# Side-chain choices for a nanobody against a Shimia monooxygenase

A tryptophan on a helix is the landmark of this site on the target, a putative quinol monooxygenase from Shimia. The binder is a nanobody whose CDR1 and CDR3 meet at that tryptophan, while CDR2 lies along a neighboring helix and loop. All structures and binding effects here are predicted by computation; none is measured in a lab.

Target sequence: MTVTIMASFYLGSPNRTRVREGLLQLARRVLNEQNCLRFDIHTGTDDPGQFILFHRWESRRDWQLFLNSDALHAFQDLFEDGVTDLVIKELTPHFVPTAASSVHAR

Starting nanobody: EVQLVESGGGLVQPGGSLTLSCAASGSIDDFVLLAWYRQAPGKKRELVAGIIGWIIKNYMDSVKGRFTISRDNAKNSVYLQMNSLRAEDTAVYYCAAQSLENGNTVYWGQGTLVTVSS

Structure prediction before any mutation:
Amino acid sequence: MTVTIMASFYLGSPNRTRVREGLLQLARRVLNEQNCLRFDIHTGTDDPGQFILFHRWESRRDWQLFLNSDALHAFQDLFEDGVTDLVIKELTPHFVPTAASSVHAR
Amino acid sequence: EVQLVESGGGLVQPGGSLTLSCAASGSIDDFVLLAWYRQAPGKKRELVAGIIGWIIKNYMDSVKGRFTISRDNAKNSVYLQMNSLRAEDTAVYYCAAQSLENGNTVYWGQGTLVTVSS
Repeated sequence: MTVTIMASFYLGSPNRTRVREGLLQLARRVLNEQNCLRFDIHTGTDDPGQFILFHRWESRRDWQLFLNSDALHAFQDLFEDGVTDLVIKELTPHFVPTAASSVHAR
Repeated sequence: EVQLVESGGGLVQPGGSLTLSCAASGSIDDFVLLAWYRQAPGKKRELVAGIIGWIIKNYMDSVKGRFTISRDNAKNSVYLQMNSLRAEDTAVYYCAAQSLENGNTVYWGQGTLVTVSS
């Protein structure tokens, strides 16, 4: 069963660009090399310090492996001052049927 | 399952320091979030500080620069160093561990009281 996670946090101005680029690199790595189905990075349109991430994993084990991975640990240097307003939630997705999904789901 | 036990609370004057400790009955390696929350009388419980996985630290705005969260996996422990304490920091502080089992299960300690008064 897939696992869908929302993470939200705020990051002060000195590190924003490096963190955004580092998250993009992390996303590319996990999408190519691990059982990551989605890793989307958003910043607030009028508040570039607000980060909102959505990511989805093939299984809960894949999510657990990611959280303990060397890839995530190497990412730590980009957060040397920490973040604020952190929220982490597991979500239940409700997908809108597509033409292919309508053939199978209905 | 894990049991969490807080210690280190007490009475302190404004500007003082305390270190809170949270001992876990088992490994803390597999939690998505290890955190300290606080609750003042008549108020909602609020996240004070947390660690995502191994590395990403979070602080509420009012404590950033004054409080430091840390973890010691060998001792299965989480710490909160509180410096430059203010009256508004008075609350019961709770250690929490958010489980990897379903992502939303949170284990809580019983809490430790911190009182900051002149």

Numbering runs sequentially along each chain and follows no antibody scheme. Each step makes its substitutions in the parent sequence, meaning the best design so far, and is judged against it.

1. L100Y. In the binder's CDR3, L100 rests against target W63 and Q64 and makes a backbone hydrogen bond to R60. Predicted binding is essentially unchanged, so leucine stays. Tyrosine keeps those contacts and reaches target L67, but binder V32 loses touch with target I88. The gain and loss may cancel.

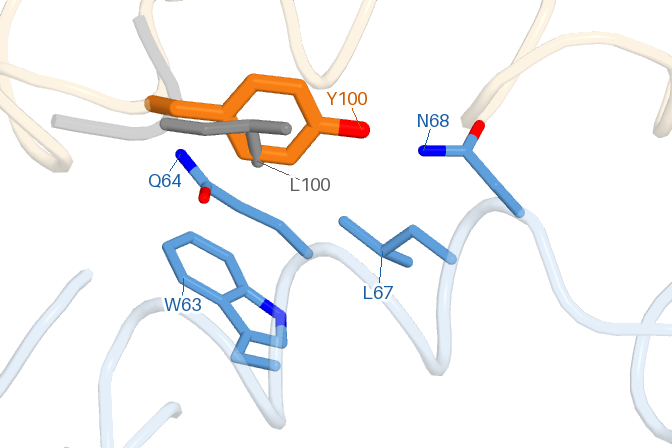
L100Y beside target W63, Q64, L67 and N68, with the old side chain gray, the new one orange and target residues blue. Throughout, dashed lines are the polar contacts of just the one model drawn; the text follows the consensus of the predictions, so the two can differ.

2. G103S. Binder G103, also in CDR3, hydrogen-bonds through its backbone to target E90. The predicted effect is neutral, and the substitution is not kept. Serine touches target W63 and E90 and hydrogen-bonds to the latter, so there appears to be room for a small side chain, though this one brings no net benefit.

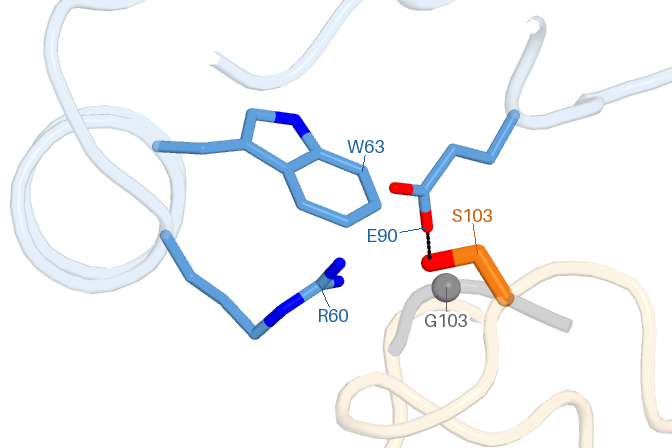
G103S with target R60, W63 and E90.

3. V32F. V32 in the binder's CDR1 sits on a hydrophobic patch formed by target W63, L67 and I88. The variant is a better predicted binder and becomes the parent sequence. Phenylalanine touches the same residues, and its larger ring probably fills the space among them more completely. In CDR2, binder I56 also gains contact with target F75, and binder N58 bonds to the backbone of target V83.

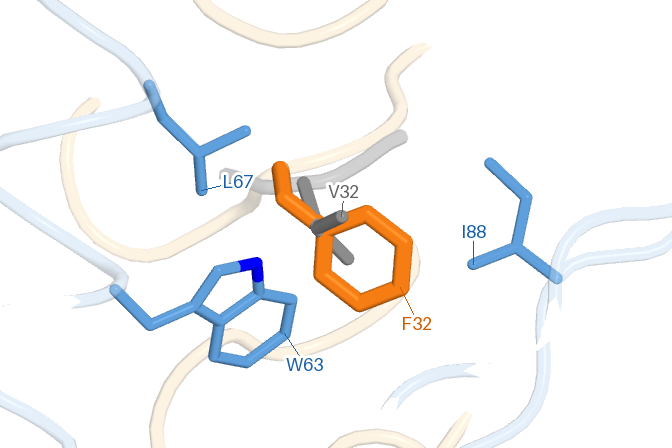
V32F with target W63, L67 and I88.

4. I55Q + N104A. Binder I55 in CDR2 lies against target L72, H73 and Q76, while N104 in CDR3 touches target E90 and hydrogen-bonds to its backbone. By the model, this variant is far less likely to bind, and it is dropped. The complex cannot be placed reliably, so there are no new contacts to read. Alanine cannot make asparagine's side-chain hydrogen bond, and glutamine is less hydrophobic than isoleucine; either or both could matter.

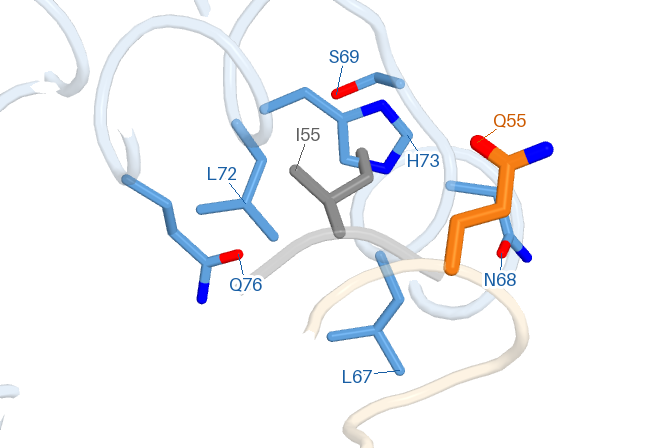
The I55Q substitution with target L67, N68, S69, L72, H73 and Q76.

5. I55R + L100Y. Binder I55 contacts target L72, H73 and Q76, and in this parent sequence L100 touches target W63, Q64 and L67. The pair is expected to enhance affinity, and both substitutions carry forward. R55 stays against target H73, forms a salt bridge with D70 and hydrogen-bonds to the backbone of N68 and S69. Y100 repeats leucine's contacts, while binder I56 loses target F75 and F79. Since L100Y was neutral in step 1, arginine's polar contacts are the likelier cause, although I55R is not tested alone.

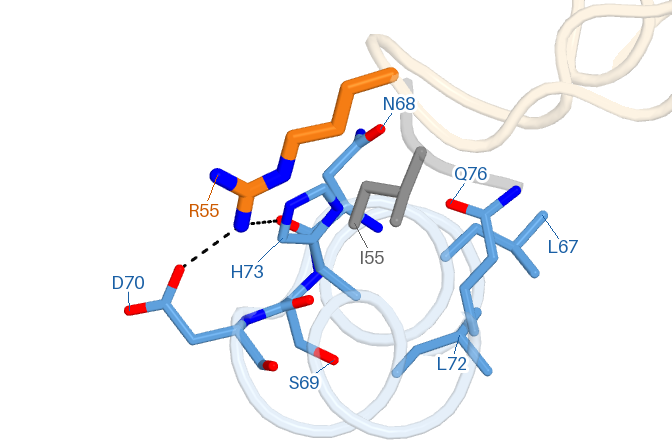
The I55R substitution with target L67, N68, S69, D70, L72, H73 and Q76.

6. I56F. I56 in the binder's CDR2 now touches target L72 and Q76. The predicted effect is positive, and F56 joins the parent sequence. The ring keeps those neighbors and extends to target F75 and F79, plausibly because an aromatic side chain has the reach and shape for that aromatic patch. Nearby, binder N58 and Y59 gain hydrogen bonds to the backbone of target D81 and G82, respectively, though binder E101 loses its bond to target R60.

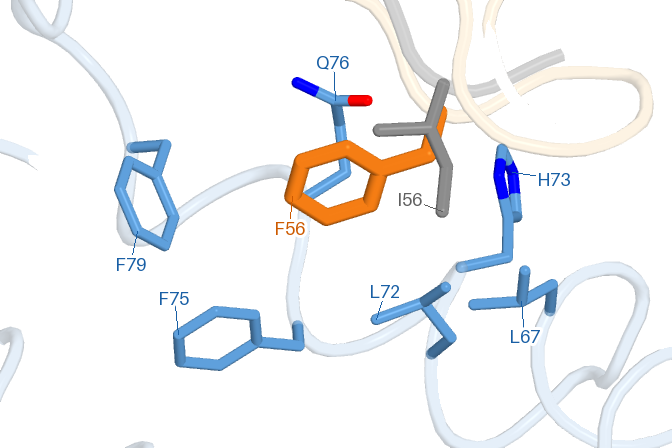
I56F with target L67, L72, H73, F75, Q76 and F79.

7. G53R + G103A. Binder G53 in CDR2 only grazes target L67 and N68, and G103 has its backbone bond to target E90. Together the substitutions are predicted to destabilize the complex severely, and neither is kept. R53 contacts target L67 and bonds to N68, while A103 retains the E90 bond and touches W63, but the nanobody shifts on the target. Serine was tolerated at 103, so I suspect the bulky arginine forces the move, though this step cannot separate the two.

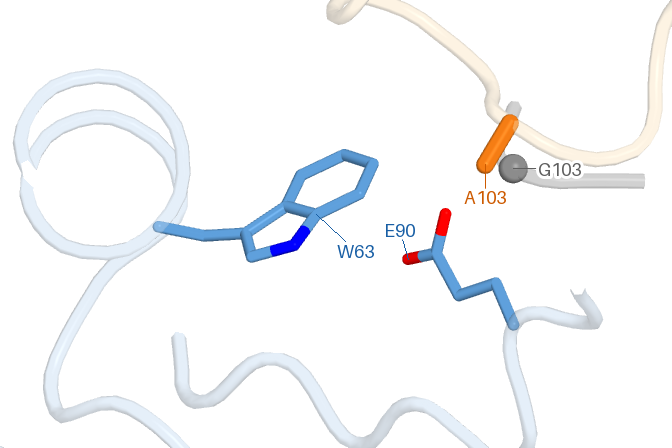
The G103A substitution with target W63 and E90.

8. R55V. Binder R55 pairs with target D70, bonds to the N68 backbone and leans on H73. Valine makes a much poorer predicted binder, so arginine stays. Of those interactions only the H73 contact survives, and binder N58 and Y59 lose their bonds to target D81 and G82. A short nonpolar side chain cannot replace the salt bridge or hydrogen bond, which likely accounts for much of the drop.

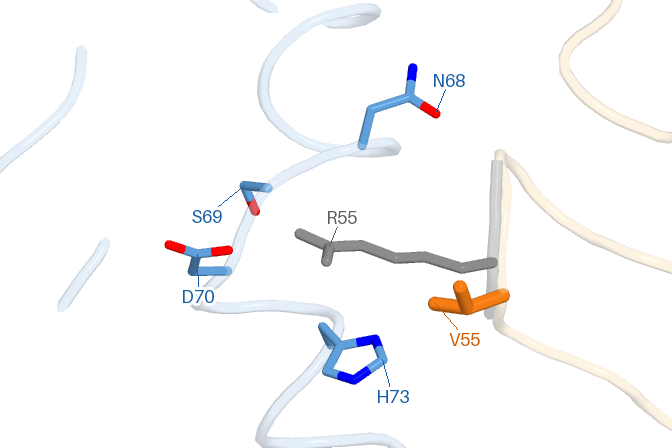
R55V with target N68, S69, D70 and H73.

9. F56W + N58F. Binder F56 covers target L72, F75, Q76 and F79, while N58 lies on target G82 and V83 and bonds to the backbone of D81 and V83. This combination is expected to reduce affinity and is set aside. W56 keeps the same partners, but F58 contacts target L86 instead of the loop, and binder K57 and Y59 lose their backbone bonds to the target. Losing asparagine's hydrogen bonds is a plausible cause, though tryptophan's bulk may contribute.

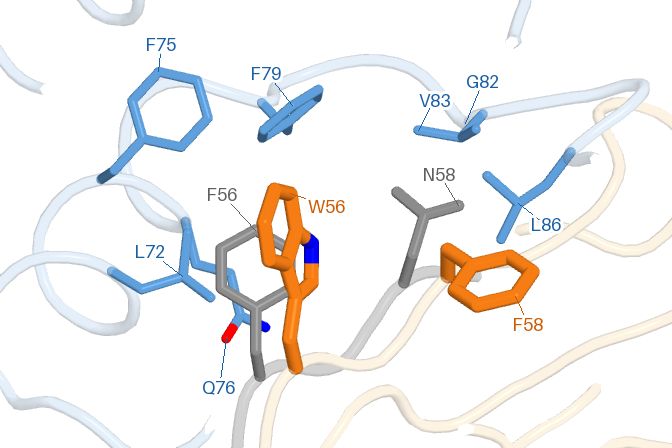
F56W + N58F with target L72, F75, Q76, F79, G82, V83 and L86.

10. R55T. This again replaces the binder arginine that engages target N68, D70 and H73. The predicted effect is strongly negative, and the parent sequence stands. Threonine only brushes target H73 and Q76, and CDR2 loses hydrogen bonds to Q76, D81 and G82. Taken with valine, this suggests that the position needs length and positive charge, which a small polar group cannot supply.

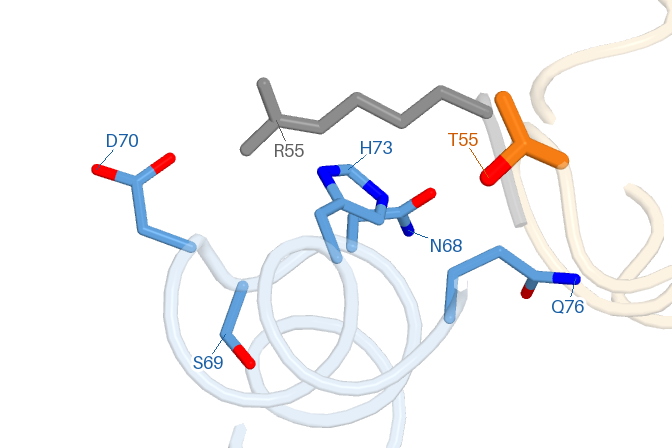
R55T with target N68, S69, D70, H73 and Q76.

11. I52M. I52 in the binder's CDR2 rests on target L67. With methionine the nanobody is far less likely to bind, by the model, so isoleucine remains. M52 touches both L67 and I88 of the target, but the binding orientation changes: binder W54 comes off target N68, and framework residue L47 comes off target L86. The longer, unbranched chain may fit only by displacing its neighbors.

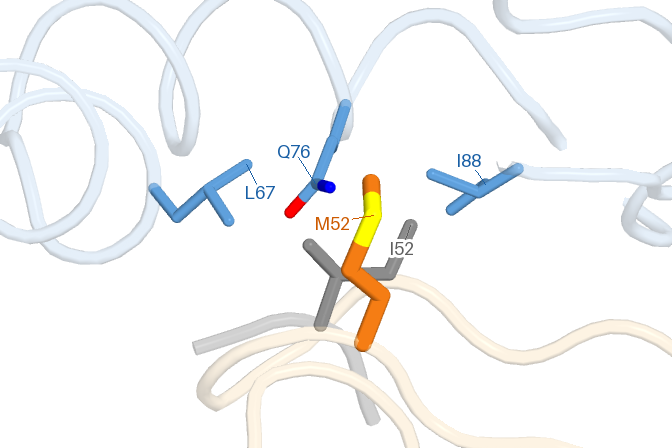
I52M with target L67, Q76 and I88.

12. F56L. The ring of binder F56 lies among target L72, F75, Q76 and F79. Leucine gives a poorer predicted binder and is not adopted. It keeps the other partners but misses F75, and the bonds from binder N58 and Y59 to target D81 and G82 disappear. This roughly reverses step 6, suggesting that hydrophobicity without the ring's reach is less useful here.

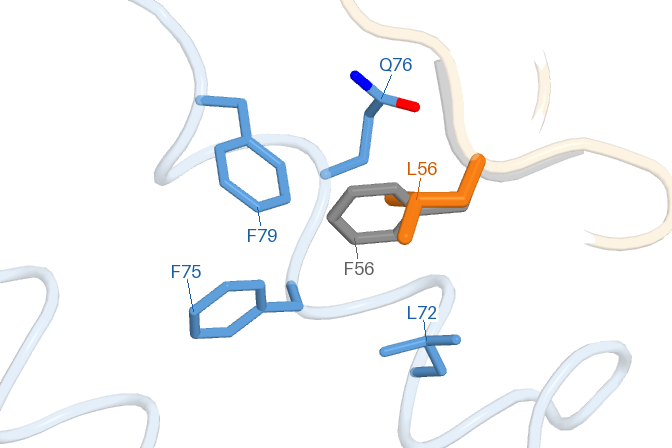
F56L with target L72, F75, Q76 and F79.

13. L33H. Binder L33 in CDR1 makes only glancing contact with target L86. Predicted affinity stays about level, and leucine is retained. Histidine is just as marginal a contact, while interactions with the target's D81 to V83 loop rearrange, with both gains and losses. This side chain probably contributes little to the interface.

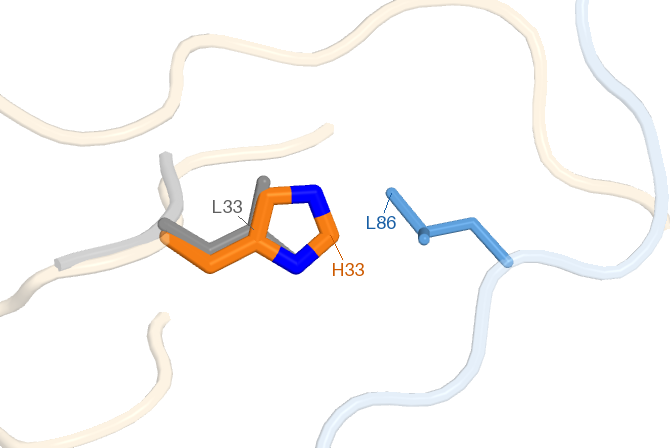
L33H with target L86.

14. N104E. Binder N104 lies along target strand residues K89 and E90 and bonds to the E90 backbone. Glutamate is expected to reduce affinity sharply and is discarded. E104 scarcely reaches E90, and both the hydrogen bond and the K89 contact are gone. Its carboxylate cannot donate a hydrogen bond as the amide can, and repulsion from target E90 may add to the cost.

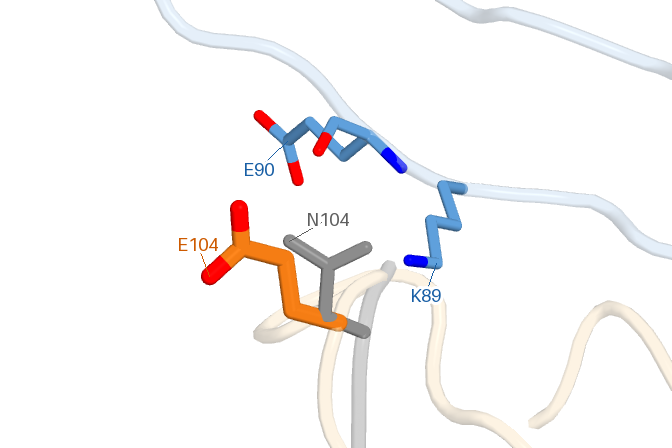
N104E with target K89 and E90.

15. Y59L. Y59, at the end of the binder's CDR2, shares a backbone-to-backbone hydrogen bond with target G82. The substitution is predicted to destabilize the complex, so tyrosine stays. L59 only skims G82, and binder N58 loses its bond to target D81. Leucine has the same backbone groups, so the effect is presumably indirect, with tyrosine helping to hold this segment in position.

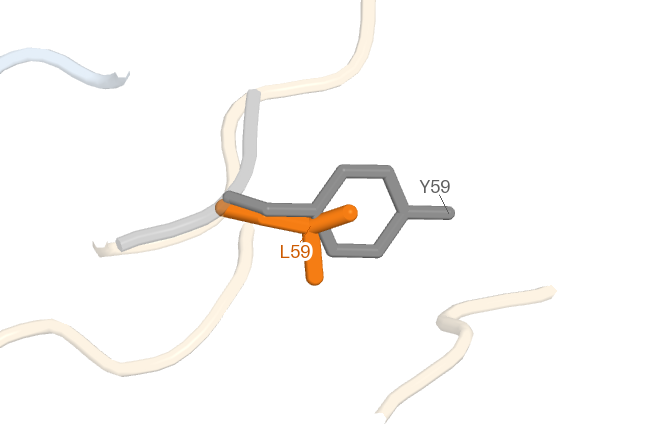
Y59L, with no target residue near enough to be drawn.

16. I52N. Binder I52 makes a nonpolar contact with target L67. The asparagine variant is a much poorer predicted binder and goes no further. The model finds no dependable arrangement of the complex, so contacts cannot explain the result. A polar amide may be costly beside L67, and the methionine result suggests that shape matters too.

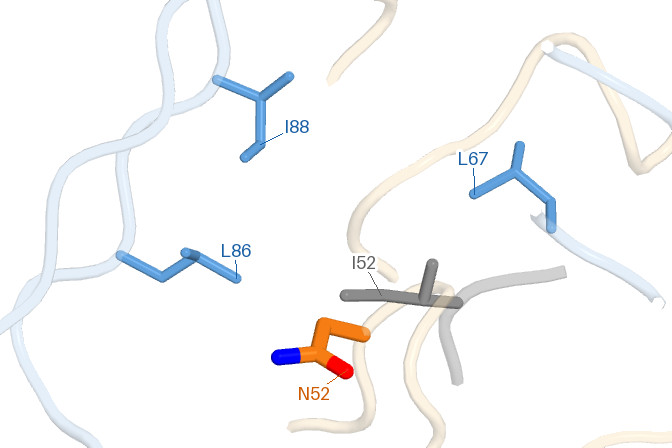
I52N with target L67, L86 and I88.

17. Y59W. Binder Y59 meets the target through its main-chain bond with G82. The predicted effect is large and negative, leaving the parent sequence as it is. W59 makes only faint contact with target D81, G82 and V83, and binder N58 again loses its D81 bond. A new salt bridge from binder K64 to target D81 does not compensate. Both a smaller and a larger side chain seem to disturb the backbone pairing.

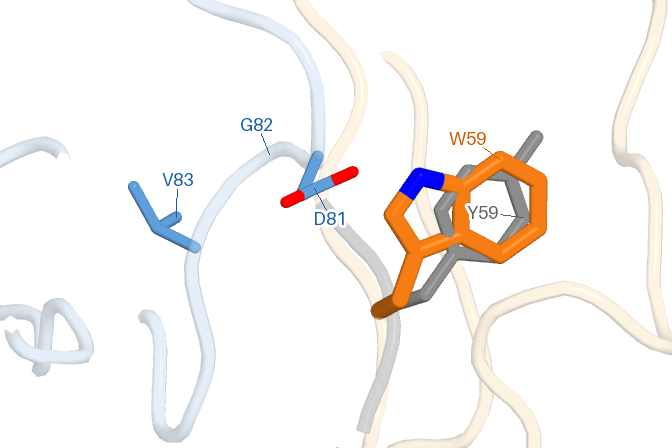
Y59W with target D81, G82 and V83, the old binder superimposed on the new pose.

18. G103P. Binder G103 offers only its backbone hydrogen bond to target E90. Proline is predicted to stabilize the complex and is kept. It gives up that bond and sits against target W63 and E90, while binder N104 loses its packing against E90 but keeps its hydrogen bond. Serine touched the same residues without benefit, so contacts alone do not explain the gain. Proline's nonpolar ring may suit W63 better, or it may stiffen CDR3 in a useful shape.

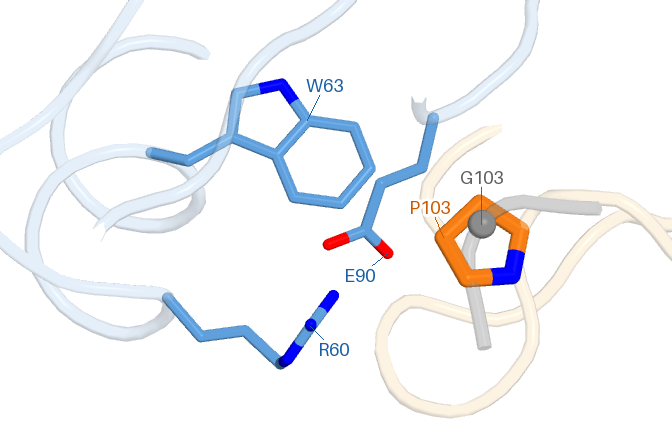
G103P with target R60, W63 and E90.

The best design of the series carries V32F + I55R + I56F + L100Y + G103P. It is a far better predicted binder than the start, and its interface is modelled with confidence.

Final nanobody: EVQLVESGGGLVQPGGSLTLSCAASGSIDDFFLLAWYRQAPGKKRELVAGIIGWRFKNYMDSVKGRFTISRDNAKNSVYLQMNSLRAEDTAVYYCAAQSYENPNTVYWGQGTLVTVSS

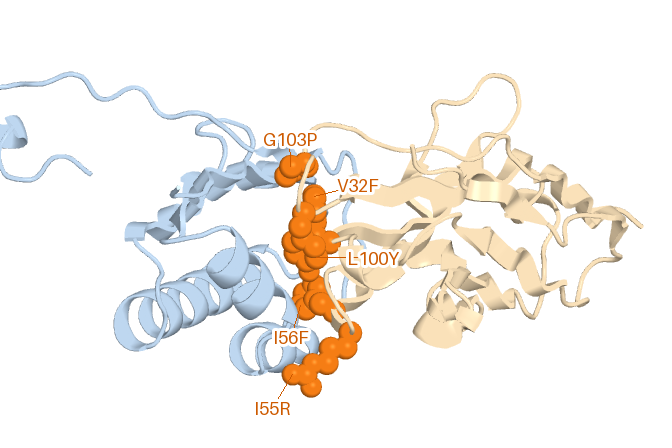
The final complex, with the target pale blue, the binder pale orange and side chains that differ from the start as orange spheres.

For this target, the predictions favor filling two hydrophobic patches with phenylalanine: binder F32 against target W63, L67 and I88, and binder F56 against target L72, F75 and F79. They also favor a long, positive side chain at binder position 55, where arginine reaches target D70, and branched, nonpolar isoleucine at 52. In CDR3, proline is preferred at 103 beside target W63, while leucine and tyrosine serve about equally at 100. Hydrogen bonds to the target backbone complete the modelled interface, so keep binder N58 and Y59 along the target's D81 to V83 loop and binder N104 at target E90.

The predictions argue against short side chains at binder position 55, methionine or asparagine at 52, aliphatic residues at 56, leucine or tryptophan at 59, and a negative charge at 104. Bulky residues at 53 and 58 also look risky, although each appears only alongside another substitution.